# Side-chain swaps in a minibinder against an Actinoplanes RICIN domain-containing protein

Target, the RICIN domain-containing protein: MKRTTTTLLVLFTMGIVVSASPAGAQAGTTTGRGESVSEGSLRSLASSFRIRNNWSKLYLQNSGSISNGVDVSQHPRNTNGYQEFQEVVDGQYRTFMHVRSGLNLGINRGNTLPGAKAILANGSGAFNQDWLVVPRSGSIVELRNRGSGLCLGIYDASTAAGAVAGQFACTGGLNQGWQKIYVV

Starting binder: QPESPAEAQARIMVEALMATLLSGFGPEDAATIRRIVSSSSSYIEALERLKAFLRDQGLLDDDDDDQ

This is the structural model for those sequences.
Amino acid sequence: MKRTTTTLLVLFTMGIVVSASPAGAQAGTTTGRGESVSEGSLRSLASSFRIRNNWSKLYLQNSGSISNGVDVSQHPRNTNGYQEFQEVVDGQYRTFMHVRSGLNLGINRGNTLPGAKAILANGSGAFNQDWLVVPRSGSIVELRNRGSGLCLGIYDASTAAGAVAGQFACTGGLNQGWQKIYVV
Amino acid sequence: QPESPAEAQARIMVEALMATLLSGFGPEDAATIRRIVSSSSSYIEALERLKAFLRDQGLLDDDDDDQ
Repeated sequence: MKRTTTTLLVLFTMGIVVSASPAGAQAGTTTGRGESVSEGSLRSLASSFRIRNNWSKLYLQNSGSISNGVDVSQHPRNTNGYQEFQEVVDGQYRTFMHVRSGLNLGINRGNTLPGAKAILANGSGAFNQDWLVVPRSGSIVELRNRGSGLCLGIYDASTAAGAVAGQFACTGGLNQGWQKIYVV
Repeated sequence: QPESPAEAQARIMVEALMATLLSGFGPEDAATIRRIVSSSSSYIEALERLKAFLRDQGLLDDDDDDQ
């Protein structure tokens, strides 16, 4: 499996989301070198967003630390900087990088069973850190883990602050629906 | 004639936003988002219209920059 430099001109395949990319065929890593030639107060080159659960209306963040392996849990919106993610494209999959820690949203130990916890982990290229973003209606999506095919949700469909995220059989339920709330 | 710094910044922001924006919407909203960009006369205008679209749907992070 070799990464392939993707020509930038194909970044937006939006109009062709219908086509079946070869499963597992993957082009592209990127070498993130900005051509930061224009001076001034230019902002970050990557958009960030919070990830809100459609049932609880709470936001994903690190559970307490920013160490590799920390649990991901839901909390009320806050300004402590722990609720922002960036999306990195990997073919039809997305990696969600937690901005404050630089860690990726994944499933503990690459577990493929329902009930495995979601964590923030060092980037590894492993499938458990790749997510398929599946639109439902409007701005609601489900997040399907590439490694397991299971959907991100909150344990017990809890609406409590601090409730932990994990992967579960996809039900179409509100607890497994998510919205990106953009920071622009 | 060179792009102004403000237009360049807006272009970078629109491109970064579009890269992550369309995957989160169904086809009708995706078409609207693309139309906003293609029908704008500048990147500054496109950015403001995209922000308005997101704000109207409650998808802009409690942004009060326009207060």

Every structure and outcome here was computed by a prediction model, and none was measured at the bench.

## Helix 1 and the loop after it

Step 1 swapped the binder's Gln9 to Leu and Leu21 to Gln, which was predicted to hinder binding severely. Leu21 had rested against the target's Tyr182, whereas the polar Gln left that ring and the binder shifted, suggesting a need for a nonpolar residue here. Leu9 only grazed the target.

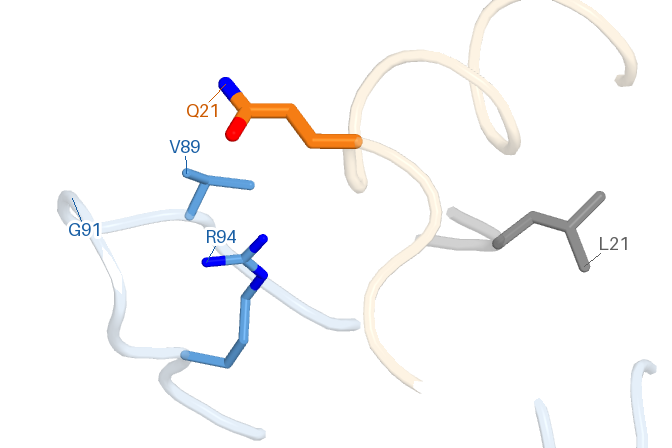
Leu21 to Gln near target Val89 and Arg94, with the old binder overlaid on the new pose (old side chain gray, new orange, target blue). Each close-up shows one of several predicted models, with close polar atoms joined by dashes; the discussion ignores those that don't recur across predictions.

Step 2 swapped Ala16 to Ser, Ser23 to Ala and Asp65 to Arg, and the modelled interaction lost strength against the starting design. Ser16 added hydrogen bonds to target Ser47, but Ala23 gave up those to target Glu87 and Lys180, perhaps the costlier change. Position 65 made no steady contact.

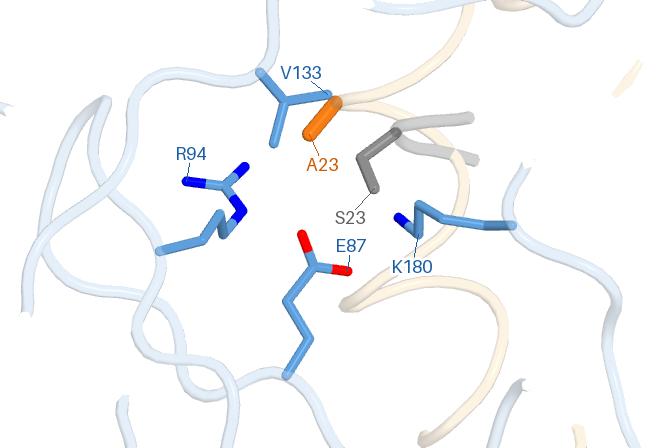
Ser23 to Ala, with target Glu87, Arg94, Val133 and Lys180.

In step 3, the binder with Gly26 to Asp and Asp64 to Ala was predicted to outbind the starting design. Gly26 had only skimmed the target, while Asp26 lay against its Ser137 and Gly138 and hydrogen-bonded to the Gly138 backbone, plausibly anchoring the loop. Position 64 had no stable partner. Both swaps were carried forward.

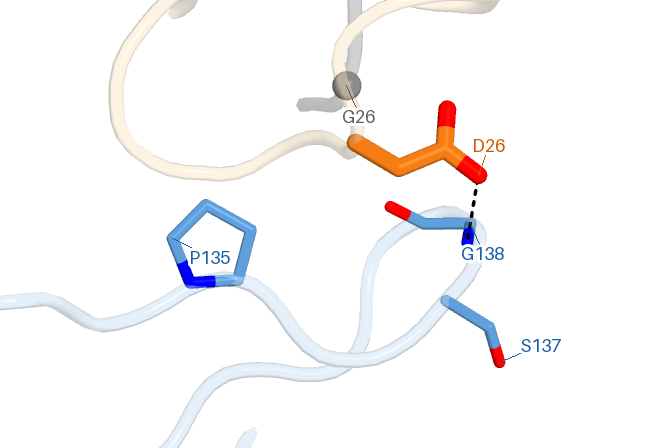
Gly26 to Asp, with target Pro135, Ser137 and Gly138.

For step 4, Glu15 to Ser and Leu17 to Met, predicted affinity was far lower than for the best design so far. Ser15 lost the contact with target Thr13. Met17 reached target Val184 but not Tyr182, and the binder's Thr20 lost its hydrogen bonds to target Glu87 and Lys180. Branched Leu may seat the helix better.

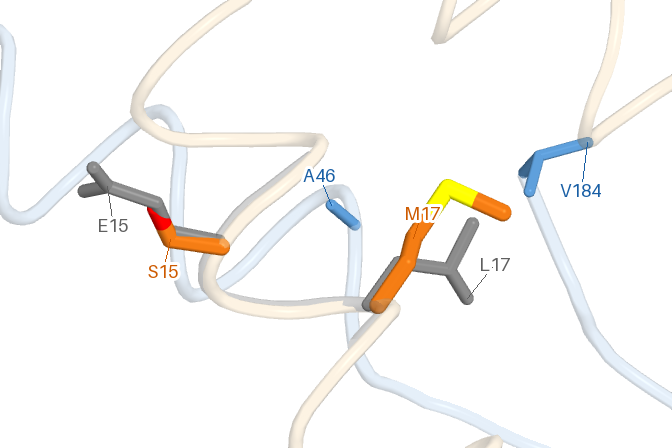
Leu17 to Met and Glu15 to Ser near target Ala46 and Val184, with the old binder overlaid on the new pose.

Step 5 swapped Met13 to Tyr, Thr20 to Arg and Asp26 to Leu, and computationally this binder bound much less favorably than the best design so far. Tyr13 gained packing, but Leu26 dropped the bonds to target Gly138. Arg20, probably too long for Thr's place between target Glu87, Lys180 and Tyr182, lay against target Ser47 instead.

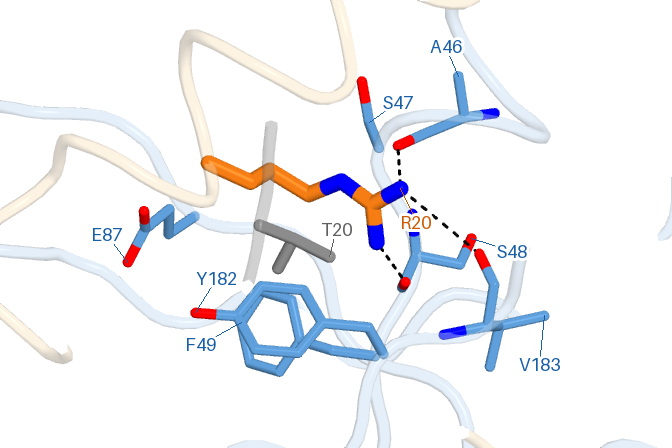
Thr20 to Arg, with target Ser47, Phe49, Glu87 and Tyr182.

## Helix 1 and the C-terminal loop

In step 6, swapping Leu17 to Tyr, Ser23 to Ala and Asp61 to Leu was predicted to hinder binding. Leu61 kept the backbone bond to target Tyr182 but, being uncharged, lost the salt bridges to target Arg50 and Arg77. Tyr17 bonded to the target's Val184 backbone, while Ala23 and the binder's Thr20 both lacked the earlier side-chain hydrogen bonds.

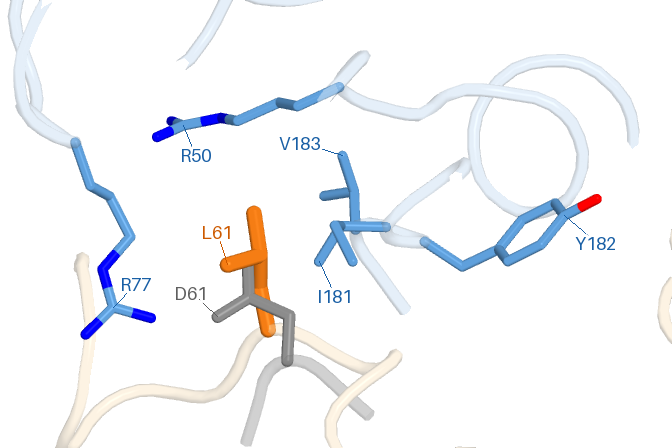
Asp61 to Leu, with target Arg50, Arg77 and Tyr182.

With Ile12 to Trp and Glu15 to Pro in step 7, the computed interaction lost much of its strength. Neither new residue made steady contact, and the binder's Leu17 left target Tyr182. Proline lacks the amide hydrogen that a helix needs, so it may have distorted helix 1.

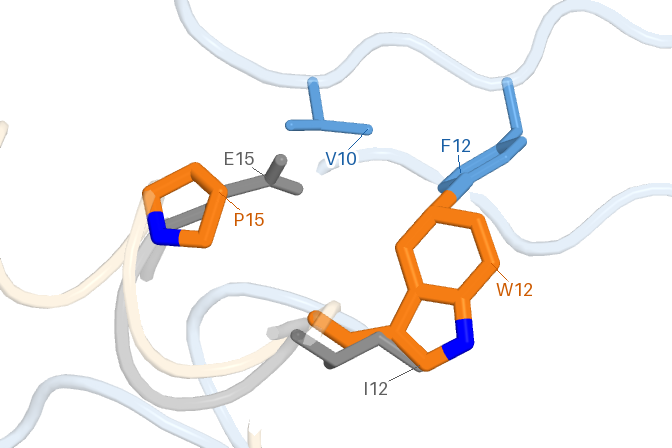
Ile12 to Trp and Glu15 to Pro near target Val10 and Phe12, with the old binder overlaid on the new pose.

Step 8 swapped Glu15 to Ser, Leu59 to Tyr and Leu60 to Tyr, and was predicted to fall far short of the best design so far. No reliable placement emerged. Leu59 had paired its backbone with target Tyr182 and Leu60 had covered target Val184, so larger rings may have crowded this stretch.

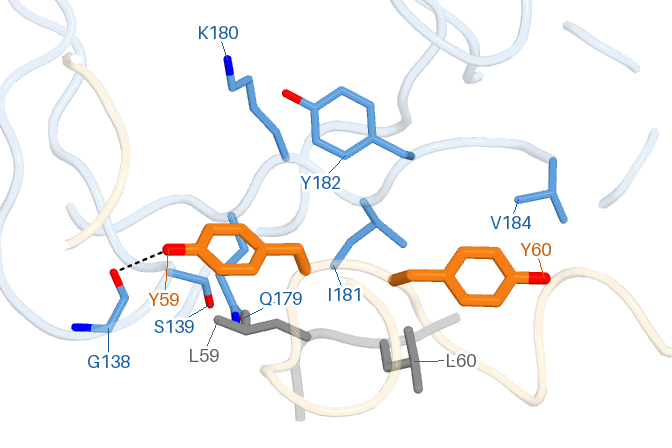
Leu59 to Tyr and Leu60 to Tyr, with target Ser139, Gln179, Tyr182 and Val184.

For step 9, Leu17 to Gln, Thr20 to Val and Gly58 to Ile, expected affinity was much lower. The binding position was again uncertain, leaving no contacts to compare. Chemically, Gln put a polar group into a nonpolar contact, Val removed a hydrogen-bonding hydroxyl, and Ile restricted a flexible loop position.

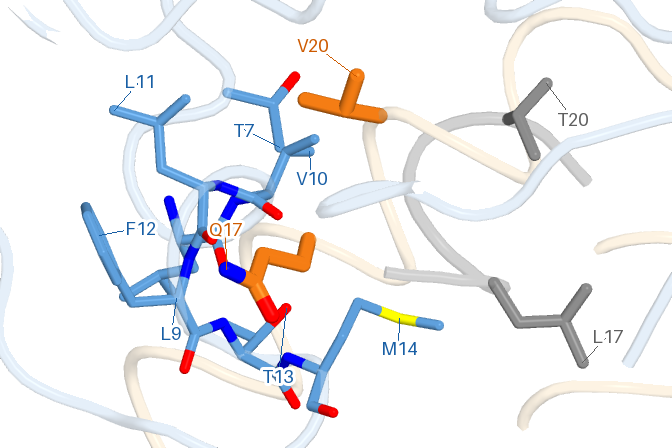
Thr20 to Val and Leu17 to Gln, overlaid on the earlier design's pose, with target Val10, Phe12 and Thr13.

Step 10 swapped Ile12 to Gln and Phe25 to Ile, and the modelled binder bound far less favorably. Gln12 merely brushed target Leu45. Phe25 had lain against target Ser139 and Tyr182, whereas the shorter Ile held neither. The binder's Asp26 also left target Ser137, so the ring may have supported this loop.

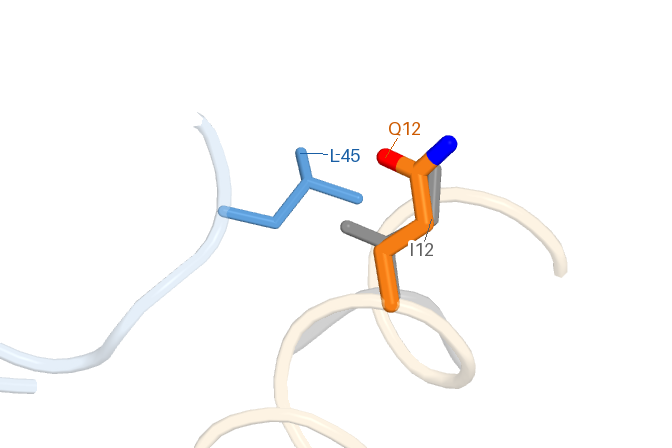
Ile12 to Gln near target Leu45, with the old binder overlaid on the new pose.

In step 11, swapping Ala19 to Met, Leu21 to Phe and Leu59 to Asn was predicted to hinder binding greatly. The model could not place this binder with confidence. Both leucines had contacted the target's strand around Tyr182, where added bulk or polarity might fit poorly, but no single swap could be blamed.

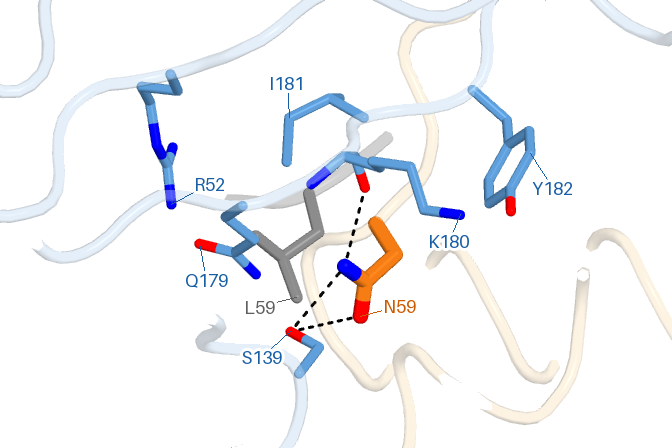
Leu59 to Asn, with target Ser139, Gln179 and Tyr182.

With Leu17 to Val and Asp65 to Leu in step 12, the predicted interaction probably lost strength. The shorter Val no longer reached target Tyr182 or Val184, and the binder's Thr20 lost its bonds to target Glu87 and Lys180. Leu65 found no steady partner.

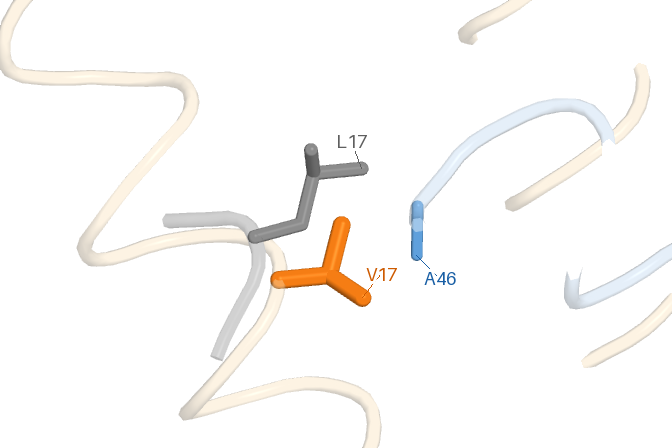
Leu17 to Val near target Ala46, with the old binder overlaid on the new pose.

In step 13, the binder with Asp29 to Val and Asp61 to Gln was predicted to underperform the best design so far. Position 29 lost only a faint contact. Gln61 hydrogen-bonded to target Arg50 and Arg77 but could not form salt bridges, suggesting that the charge itself mattered.

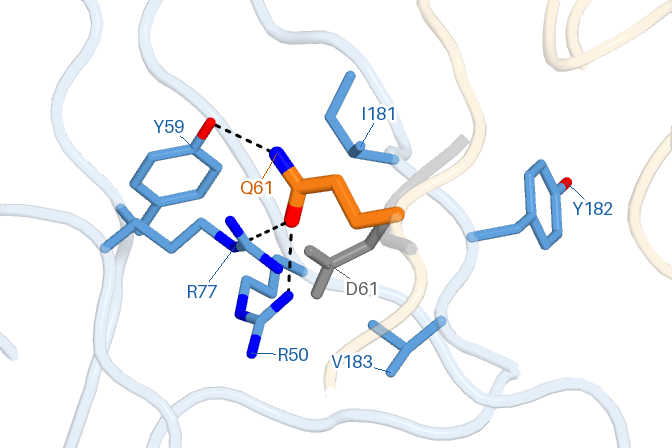
Asp61 to Gln, with target Arg50, Tyr59 and Arg77.

## The end of helix 1

For step 14, Leu21 to Met and Gly24 to Ser, predicted affinity was higher than for the best design so far. Met21 preserved the nonpolar contact with target Tyr182. Gly24 had only skirted the surface, whereas Ser24 hydrogen-bonded to target Lys180, apparently taking over from the binder's Ser23. Both swaps were kept.

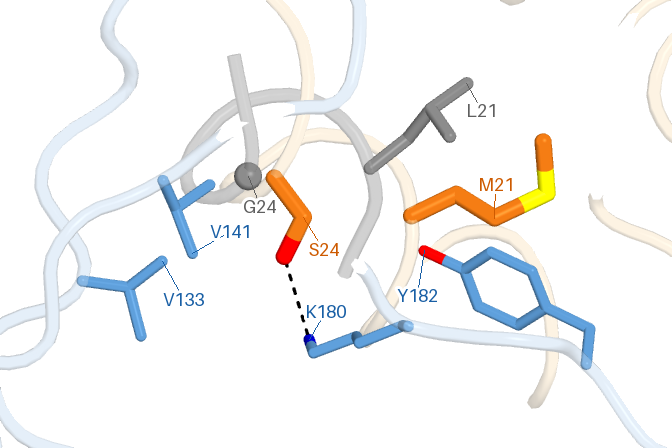
Gly24 to Ser and Leu21 to Met, with target Val141, Lys180 and Tyr182.

Step 15 swapped Ala6 to Glu, Thr20 to Ser and Ser23 to Val, and computationally this binder bound more favorably than the best design so far. Ser20 kept Thr's hydrogen bonds and added one to target Tyr182. Ser23 had become loosely engaged, while Val packed against target Arg94 and Val133. The helix also settled against target Leu45 and Ser47, though Glu6 made no steady contact. All three swaps were carried forward.

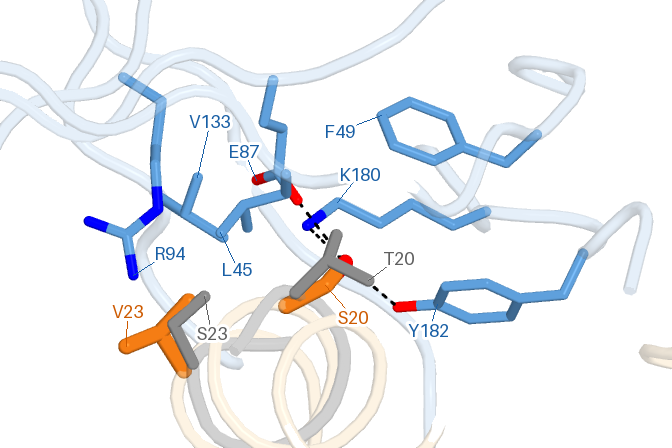
Thr20 to Ser and Ser23 to Val, with target Glu87, Arg94, Val133, Lys180 and Tyr182.

In step 16, swapping Ile12 to Lys and Ser20 to Ala was predicted to hinder binding. Position 12 remained peripheral. Ala20 touched target Phe49 and kept its backbone bond to target Lys180, but lost the side-chain bonds to target Glu87, Lys180 and Tyr182, pointing to the value of the hydroxyl.

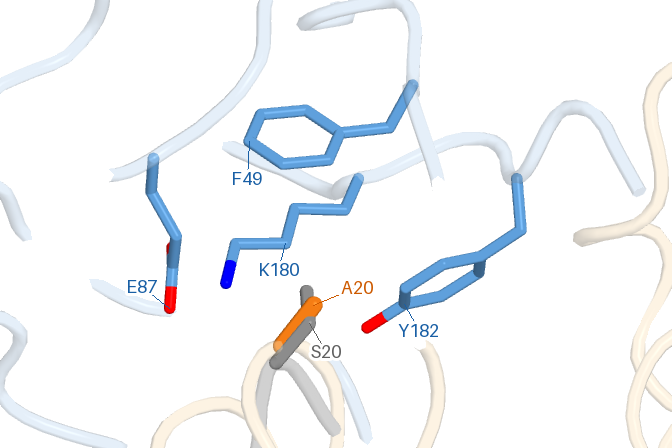
Ser20 to Ala near target Phe49, Glu87, Lys180 and Tyr182, with the old binder overlaid on the new pose.

## Both flanks of the target's Tyr182 strand

With Ser24 to Glu and Asp61 to Tyr in step 17, the modelled interaction lost a great deal of strength. Glu24 formed a salt bridge with target Lys180, but Tyr61 traded its position's salt bridges to target Arg50 and Arg77 for hydrogen bonds. Helix 1 slipped from target Leu45, Ala46 and Ser47, perhaps displaced by the added bulk.

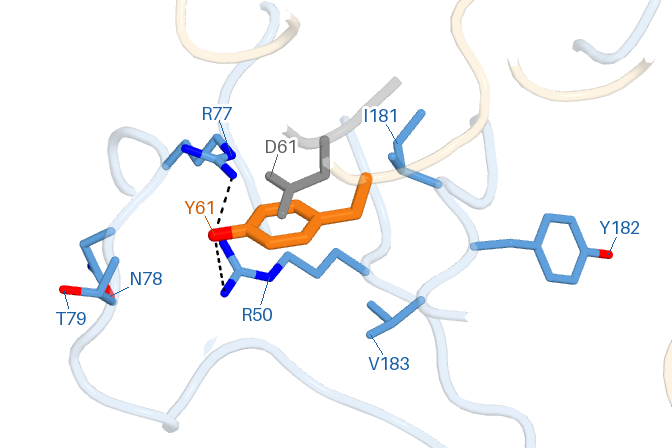
Asp61 to Tyr, with target Arg50, Arg77 and Tyr182.

In step 18, the binder with Phe25 to Tyr and Gly58 to Trp was predicted to underperform the best design so far by a wide margin. Tyr25 still touched target Ser139 and added Gly138, while Trp58 remained marginal. These contacts did not explain the drop, though helix 1 again left target Leu45 and Ser47.

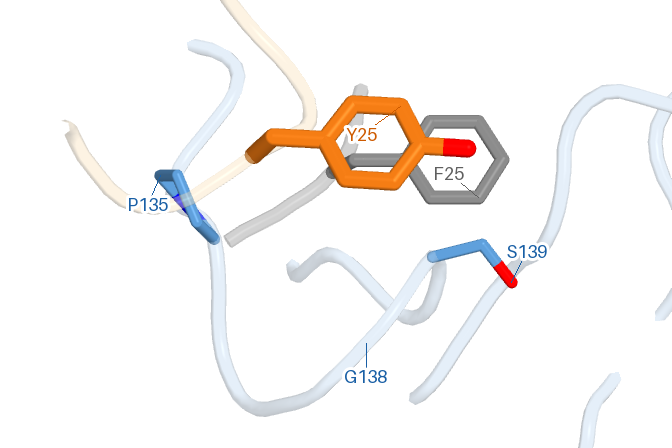
Phe25 to Tyr, with target Pro135, Gly138 and Ser139.

## What this target wants from a binder

The best design overall came from step 15. It had a confidently modelled interface and was predicted to bind far better than the start.

Final binder: QPESPEEAQARIMVEALMASMLVSFDPEDAATIRRIVSSSSSYIEALERLKAFLRDQGLLDDDADDQ

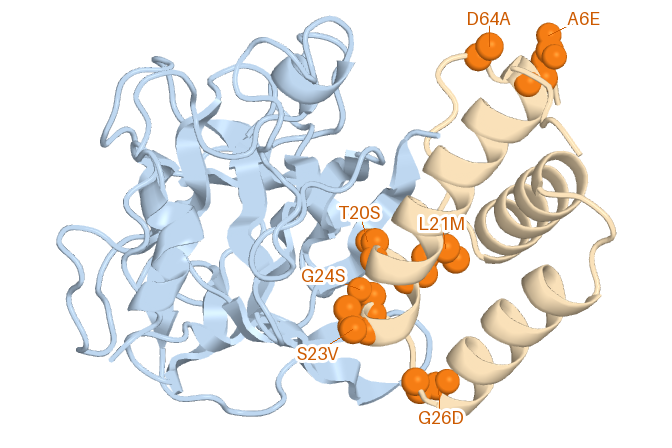
The final complex, with the target pale blue, the binder pale orange and the side chains that differ from the start as orange spheres.

Most swaps came in groups, so individual preferences are inferences. The predictions favor nonpolar packing around the target's Tyr182 and Val184, with Leu at binder positions 17, 59 and 60 and Met or Leu at 21. They favor a small hydroxyl side chain at binder position 20 for target Glu87, Lys180 and Tyr182, and Ser at 24 for Lys180. With that Ser present, Val at 23 suits target Arg94 and Val133.

In the binder's loops, they favor Phe25 against target Ser139, Asp26 against the target's Gly138 backbone, and the negative charge of Asp61 between target Arg50 and Arg77.

They disfavor proline within helix 1, Ala at binder position 23, losing the hydroxyl at 20 or the charge at 61, and replacing Gly58 with a bulky residue. New contacts did not generally pay off in the predictions when helix 1 lost its existing ones.